Designing an antibody Fv against a Cnuibacter physcomitrellae toxin

Target, the toxin or possibly one domain of it: MGRTYWVQSAAKHGVAREDVMHVVDRPELVIRDFDPPRPPSTGRVDLYVGHTADGTLLEVLLDVDAVAERVTVFHAMPLRRSIAERAIRMARERQ

Starting Fv: VH: EVQLVESGAEVVKPGASVKMSCKASGYTFTSYYMHWIKQTPGQGLEWIGAINPGDGGTSYTQKFKVKATLTSDKSSSTAYMQLSSLTSEDSAVYFCARNMYGFRSILEYWGQGTSVTVSS VL: DIVMTQSPASLTVSLGQRATISCRASKSRSPNYEPSVHWYQQRPGQPPKLLIYLDSLLQSGVPARFNGSGSGTDFTLNIHPVEEEDAATYYCQHFYGYTITFGSGTKLEIK

The site on the target combined strand residues (E28, L29, H51, L57, P78), a loop around D54 and a helical face running from R81 to R92. At the start, heavy-chain F103 lay among hydrophobic target residues, while heavy-chain R104, heavy-chain E108 and light-chain D55 formed salt bridges with target E28, R92 and R81, respectively. Numbering is sequential along each chain and follows no antibody scheme. All structures and outcomes here were computed from a structural model, so they are plausible predictions that no measurement has verified. Each step mutated the incumbent, the best design up to that point.

Step 1. Light-chain P35E/Y96T was predicted to destabilize the complex, and the starting design stayed. P35 had rested against target R81, and Y96 had grazed target D54, G55 and T56. The variant could not be placed reliably, so its contacts offered no explanation.

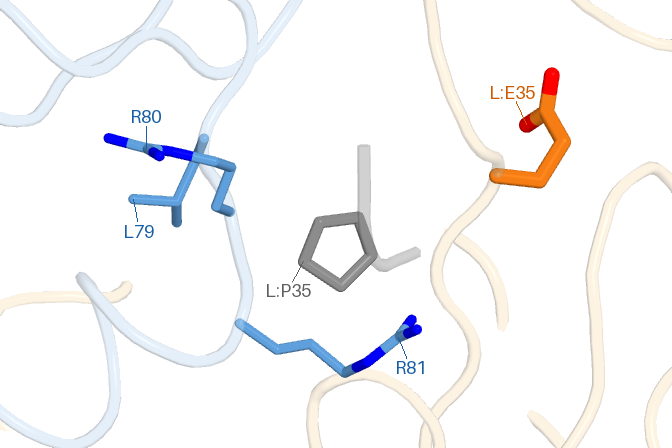
Light-chain P35E, overlaid on the earlier pose, with the old side chain gray, the new one orange and target L79, R80 and R81 blue. These views use one predicted model apiece and draw its polar contacts as dashes; some don't hold up in repeat predictions, and the text doesn't count them.

Step 2. Light-chain N32F/Y98G increased predicted affinity and gave a new incumbent. Where N32 had only brushed target P78, F32 lay against target V15 and P78 and made a backbone hydrogen bond to target T56. G98 gave up the tyrosine's contacts with target H51, T52, D54 and G55, but light-chain S30 gained a hydrogen bond to target D54, and light-chain Y33 met target G55. Closer engagement of CDR-L1 may have outweighed the loss in CDR-L3.

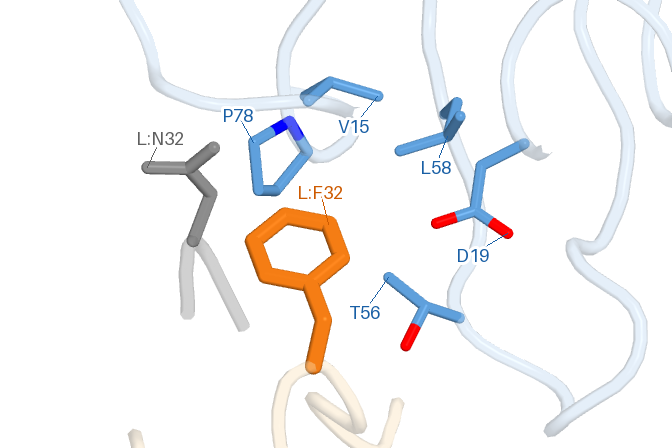
Light-chain N32F near target V15, T56 and P78, with the old binder overlaid on the new pose.

Step 3. Light-chain Y33L/S36M was predicted to be severely damaging and was dropped. Y33 had covered target D54 and G55, while S36 had scarcely reached target L57. No reliable pose emerged, so the loss of the aromatic ring was only a possible cause.

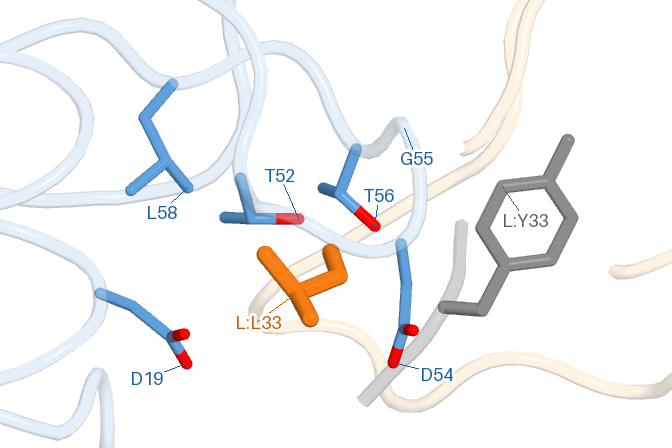
Light-chain Y33L, overlaid on the earlier pose, near target D54, G55 and T56.

Step 4. Heavy-chain Y101I was predicted to stabilize the complex and was kept. This CDR-H3 residue retained target A91 and exchanged target L29 for Q95, while heavy-chain F103 also left target L29. A compact aliphatic side chain may fit beside the end of the helix better than a tyrosine ring.

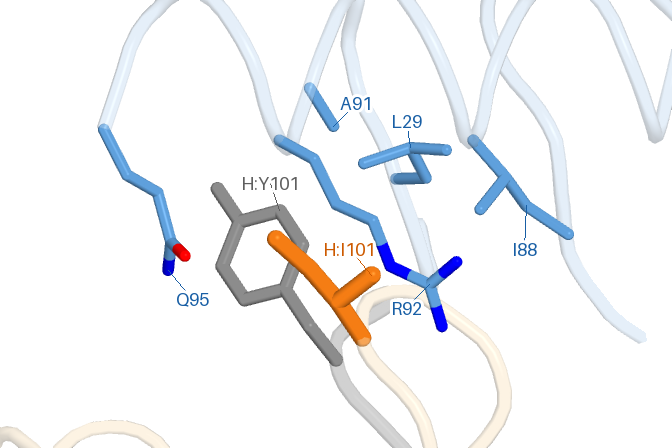
Heavy-chain Y101I among target L29, A91 and Q95.

Step 5. With light-chain S36L/S56N, predicted affinity decreased, and the incumbent stood. S36, by then hydrogen-bonded to target R81, became a leucine leaning on target L57. N56 made its own hydrogen bond to target R81, but light-chain L54 lost contact with that arginine. Small serines may leave it more room to settle.

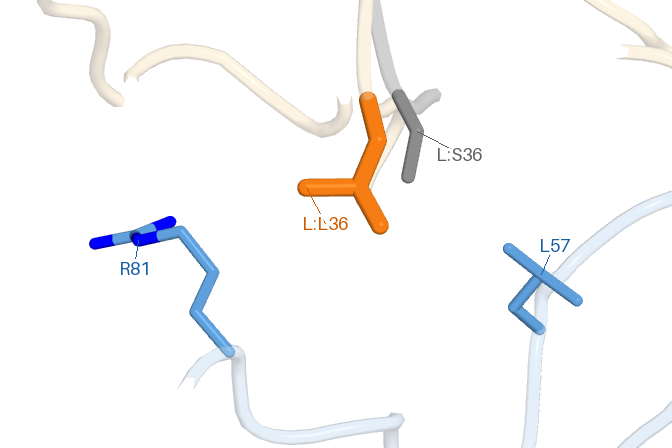
Light-chain S36L beside target L57 and R81.

Step 6. Heavy-chain G102K with light-chain E34M was predicted to destabilize the complex greatly, and neither was retained. G102 had sat at the edge of target E28 and L29. E34 had touched target P78 and made a backbone hydrogen bond to target T56. Without a dependable model of the variant complex, the cause remained open.

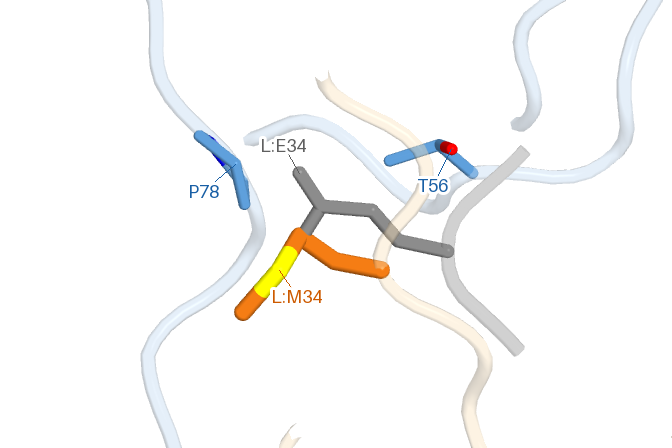
Light-chain E34M with target T56 and P78.

Step 7. Heavy-chain E108L with light-chain Y96N sharply decreased predicted affinity and was discarded. Uncharged leucine could not maintain the salt bridge to target R92. The smaller N96 hardly reached target D54, and light-chain Y33 came away from target D54 and G55. Both a charge pair and packing were lost, and either could have mattered.

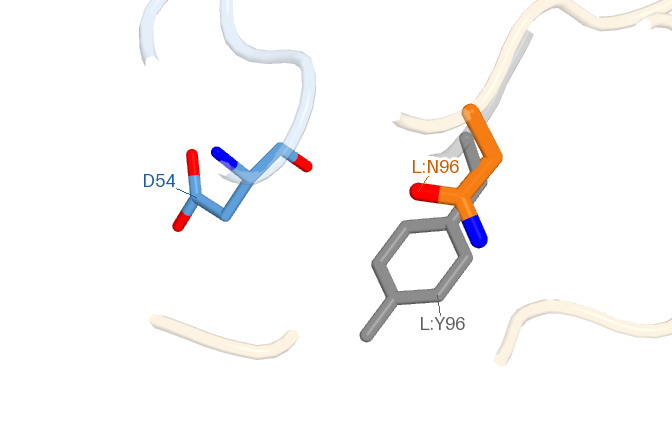
Light-chain Y96N next to target D54.

Step 8. Heavy-chain G102H/R104T was predicted to be highly damaging, leaving the incumbent in place. T104 kept the backbone hydrogen bond to target E28 but lost the arginine's salt bridge and packing there. H102 reached target L29, while heavy-chain I101 left target A91. The missing positive charge was a likely contributor, though it was not tested alone.

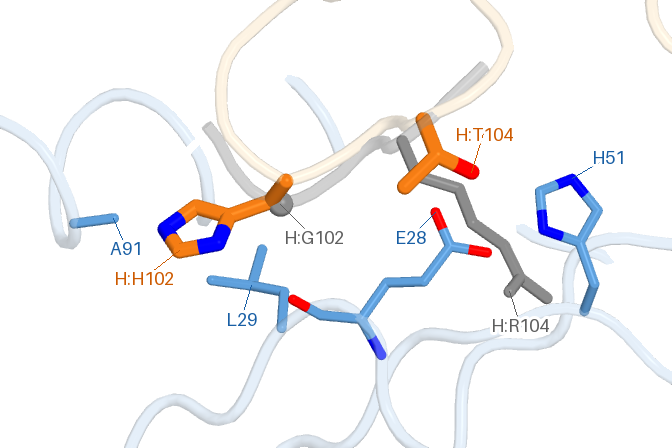
Heavy-chain G102H/R104T with target E28, L29, H51 and A91.

Step 9. Light-chain F95S decreased predicted affinity and was rejected. The ring had lain against target H51 and G55, whereas serine found no lasting contact. Light-chain Y96 gained a hydrogen bond to the target D54 backbone, but light-chain S30 and E34 lost theirs to target D54 and T56. The phenylalanine probably both covered H51 and helped position the neighboring CDR-L1.

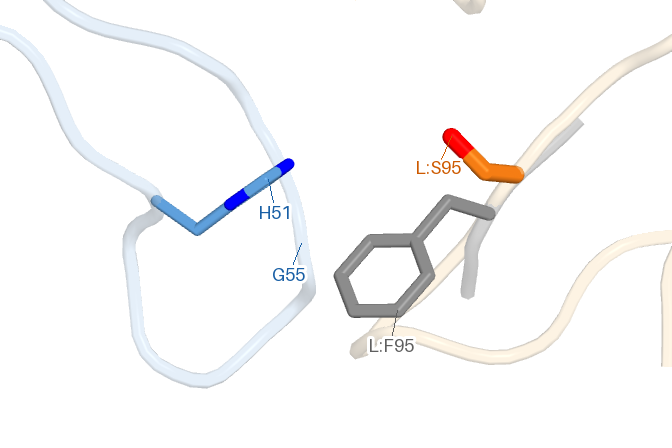
Light-chain F95S beside target H51 and G55.

Step 10. Heavy-chain M100F was predicted to be tolerated, with no clear gain, and was not adopted. Methionine had skimmed target I88 and R92, and phenylalanine sat more fully against I88. Extra hydrophobic contact at this spot apparently added little.

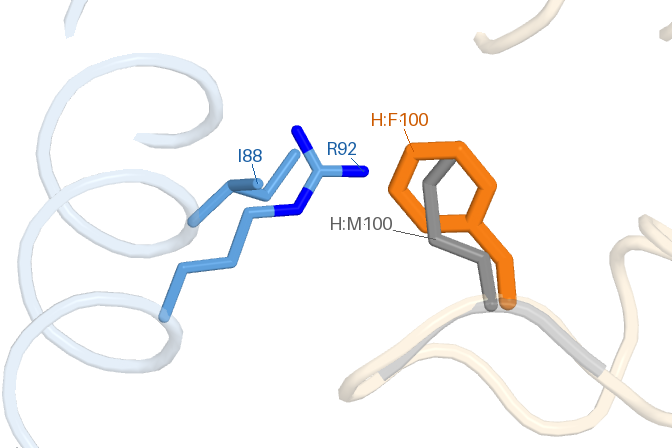
Heavy-chain M100F near target I88 and R92.

Step 11. Heavy-chain E108H was predicted to destabilize the complex strongly, so glutamate stayed. The salt bridge to target R92 vanished, and histidine found no steady partner. Light-chain Y33 and L54 also lost contact with target D54 and R81, respectively. This single mutation suggested that the acid helps hold the wider interface in place, consistent with step 7.

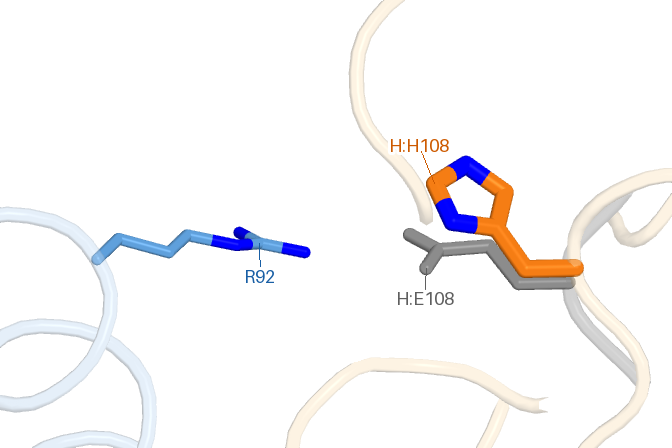
Heavy-chain E108H with target R92.

Step 12. Heavy-chain G102P with light-chain Y96K left predicted affinity essentially unchanged, and the incumbent remained. Proline reached well beyond glycine's faint contacts to meet target L29, I31, A87, I88 and A91, while K96 kept target D54 and added G55. However, heavy-chain F103 moved from target V49, L57 and L79 to E28 and L29. The gains and losses may have cancelled.

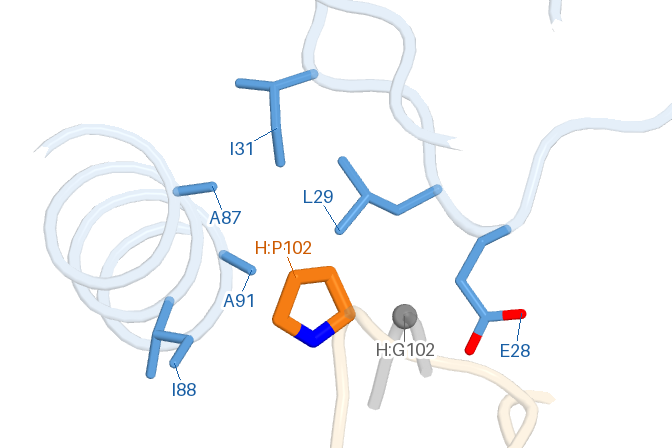
Heavy-chain G102P among target L29, I31, A87, I88 and A91.

Step 13. Light-chain F32Q/Y53F was predicted to be advantageous, and both mutations were carried forward. Q32 lost the backbone hydrogen bond to target T56 and only grazed it. Framework residue F53 rested on target I88, as the tyrosine had. The contacts did not explain the gain, although removing a hydroxyl beside a hydrophobic residue could help.

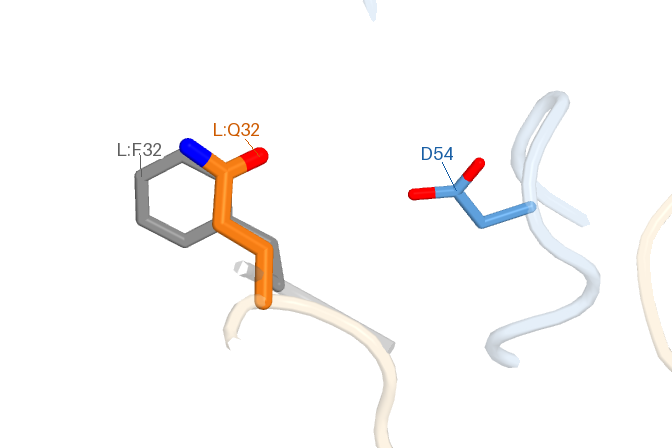
Light-chain F32Q near target D54.

Step 14. Light-chain E34L/G98Y increased predicted affinity, and the variant became the incumbent. L34 preserved the packing and backbone hydrogen bond at target T56 and added target P78, whose nonpolar ring suits leucine. The restored Y98 had different partners than at the start, hydrogen-bonding to target H22 and lying against target A53. Either mutation could have supplied the gain, and tyrosine's return cautioned against crediting step 2 to its removal.

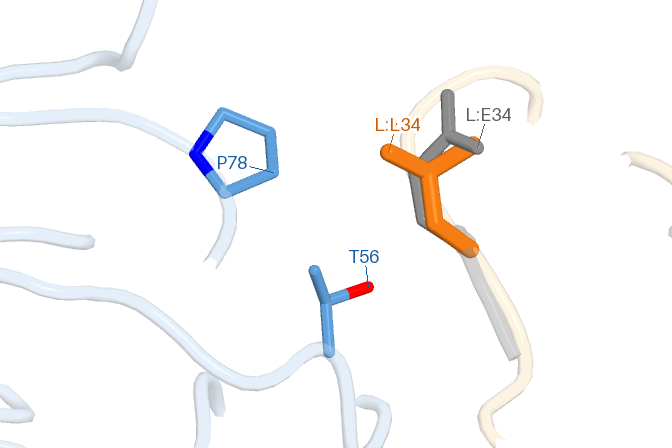
Light-chain E34L beside target T56 and P78.

Step 15. Heavy-chain F103V/S105Y brought a large decrease in predicted affinity and was set aside. F103 had nestled among target V49, L57, L79 and I88, but valine only just reached L57 and I88. Y105, like serine, merely brushed target H51. The pose shifted, and light-chain S30 and Y33 lost their hold around target D54. Valine was probably too small for the hydrophobic patch, though the added tyrosine may also have interfered.

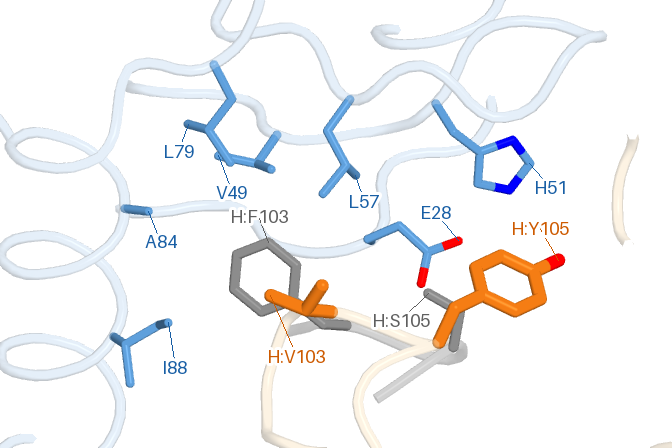
Heavy-chain F103V/S105Y with target V49, H51, L57, L79 and I88.

Step 16. Light-chain S56L/Y98F was predicted to be very damaging and was not kept. Each mutation removed a hydroxyl and a hydrogen bond, from S56 to target R81 and from Y98 to target H22. L56 still lay against target R81, and F98 against target H51 and A53, but light-chain S30 and Y33 let go of target D54. Nonpolar contact seemed a poor substitute for these polar interactions.

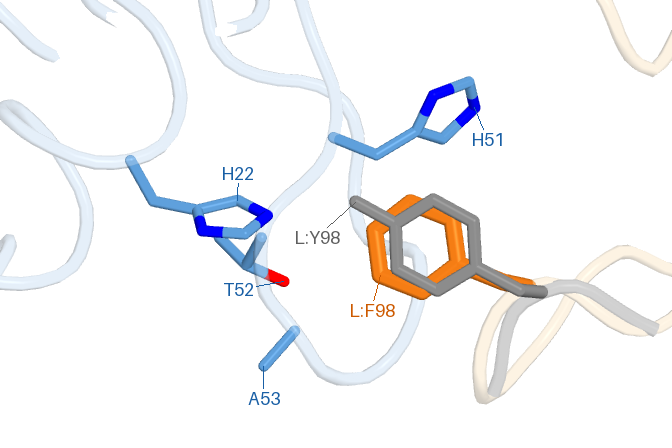
Light-chain Y98F near target H22, H51 and A53.

Step 17. Light-chain Y33K/L34N was predicted to destabilize the complex severely, and the incumbent was unchanged. K33 held none of the tyrosine's contacts with target D54 and G55. N34 kept target P78 but lost T56, and the hydrogen bond from light-chain S30 to target D54 disappeared. As in step 3, a flat ring at light-chain position 33 looked useful, but neither step isolated it.

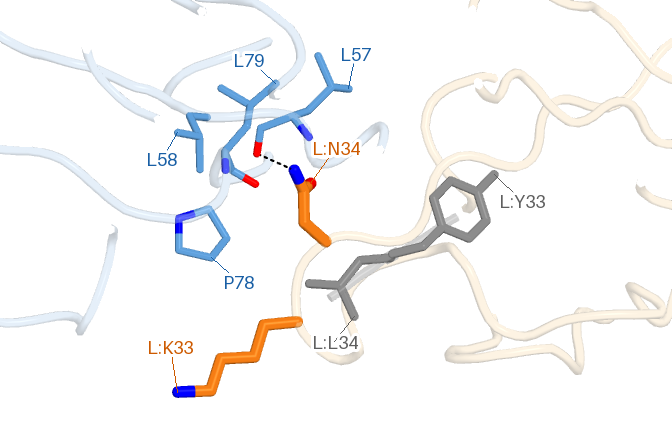
Light-chain Y33K/L34N near target L57, P78 and L79, with the old binder overlaid on the new pose.

The best design overall came from step 14, and its predicted affinity was far above that of the start. It carried heavy-chain Y101I and light-chain N32Q/E34L/Y53F, and its interface was modelled with confidence.

Final Fv: VH: EVQLVESGAEVVKPGASVKMSCKASGYTFTSYYMHWIKQTPGQGLEWIGAINPGDGGTSYTQKFKVKATLTSDKSSSTAYMQLSSLTSEDSAVYFCARNMIGFRSILEYWGQGTSVTVSS VL: DIVMTQSPASLTVSLGQRATISCRASKSRSPQYLPSVHWYQQRPGQPPKLLIFLDSLLQSGVPARFNGSGSGTDFTLNIHPVEEEDAATYYCQHFYGYTITFGSGTKLEIK

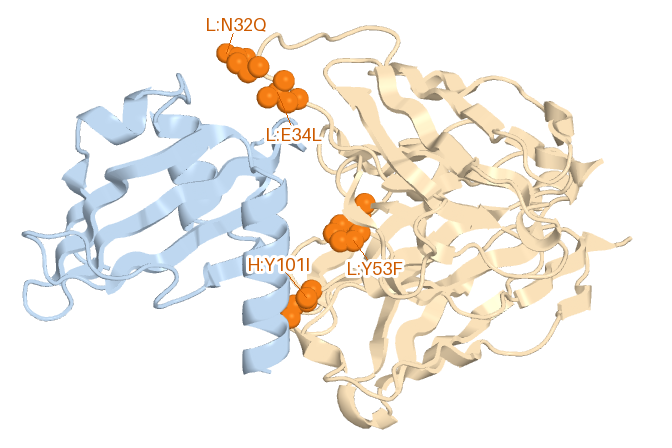
The final complex, with the target pale blue, the binder pale orange and side chains that differ from the start as orange spheres.

On the heavy chain, the predictions favored a large hydrophobic residue, F103, against target V49, L57, L79 and I88, together with complementary charges: R104 for target E28 and E108 for target R92. Single mutations gave the clearest support for an acid at position 108 and for isoleucine over tyrosine at position 101, beside target A91 and Q95.

On the light chain, they favored aromatic rings at Y33 and F95, against target D54/G55 and H51, respectively. The preferred combination also had nonpolar L34 and F53 at target P78 and I88, acidic D55 at target R81, and hydroxyl-bearing S30, S56 and Y98 at target D54, R81 and H22. Most of this evidence came from paired mutations or modelled contacts alone.

The predictions argued against removing the heavy-chain charges, replacing the central rings with smaller or flexible side chains, and trading hydrogen bonds at target R81 or H22 for hydrophobic bulk. Added contact alone did not ensure higher predicted affinity, and several of the largest predicted losses coincided with the light chain loosening around target D54.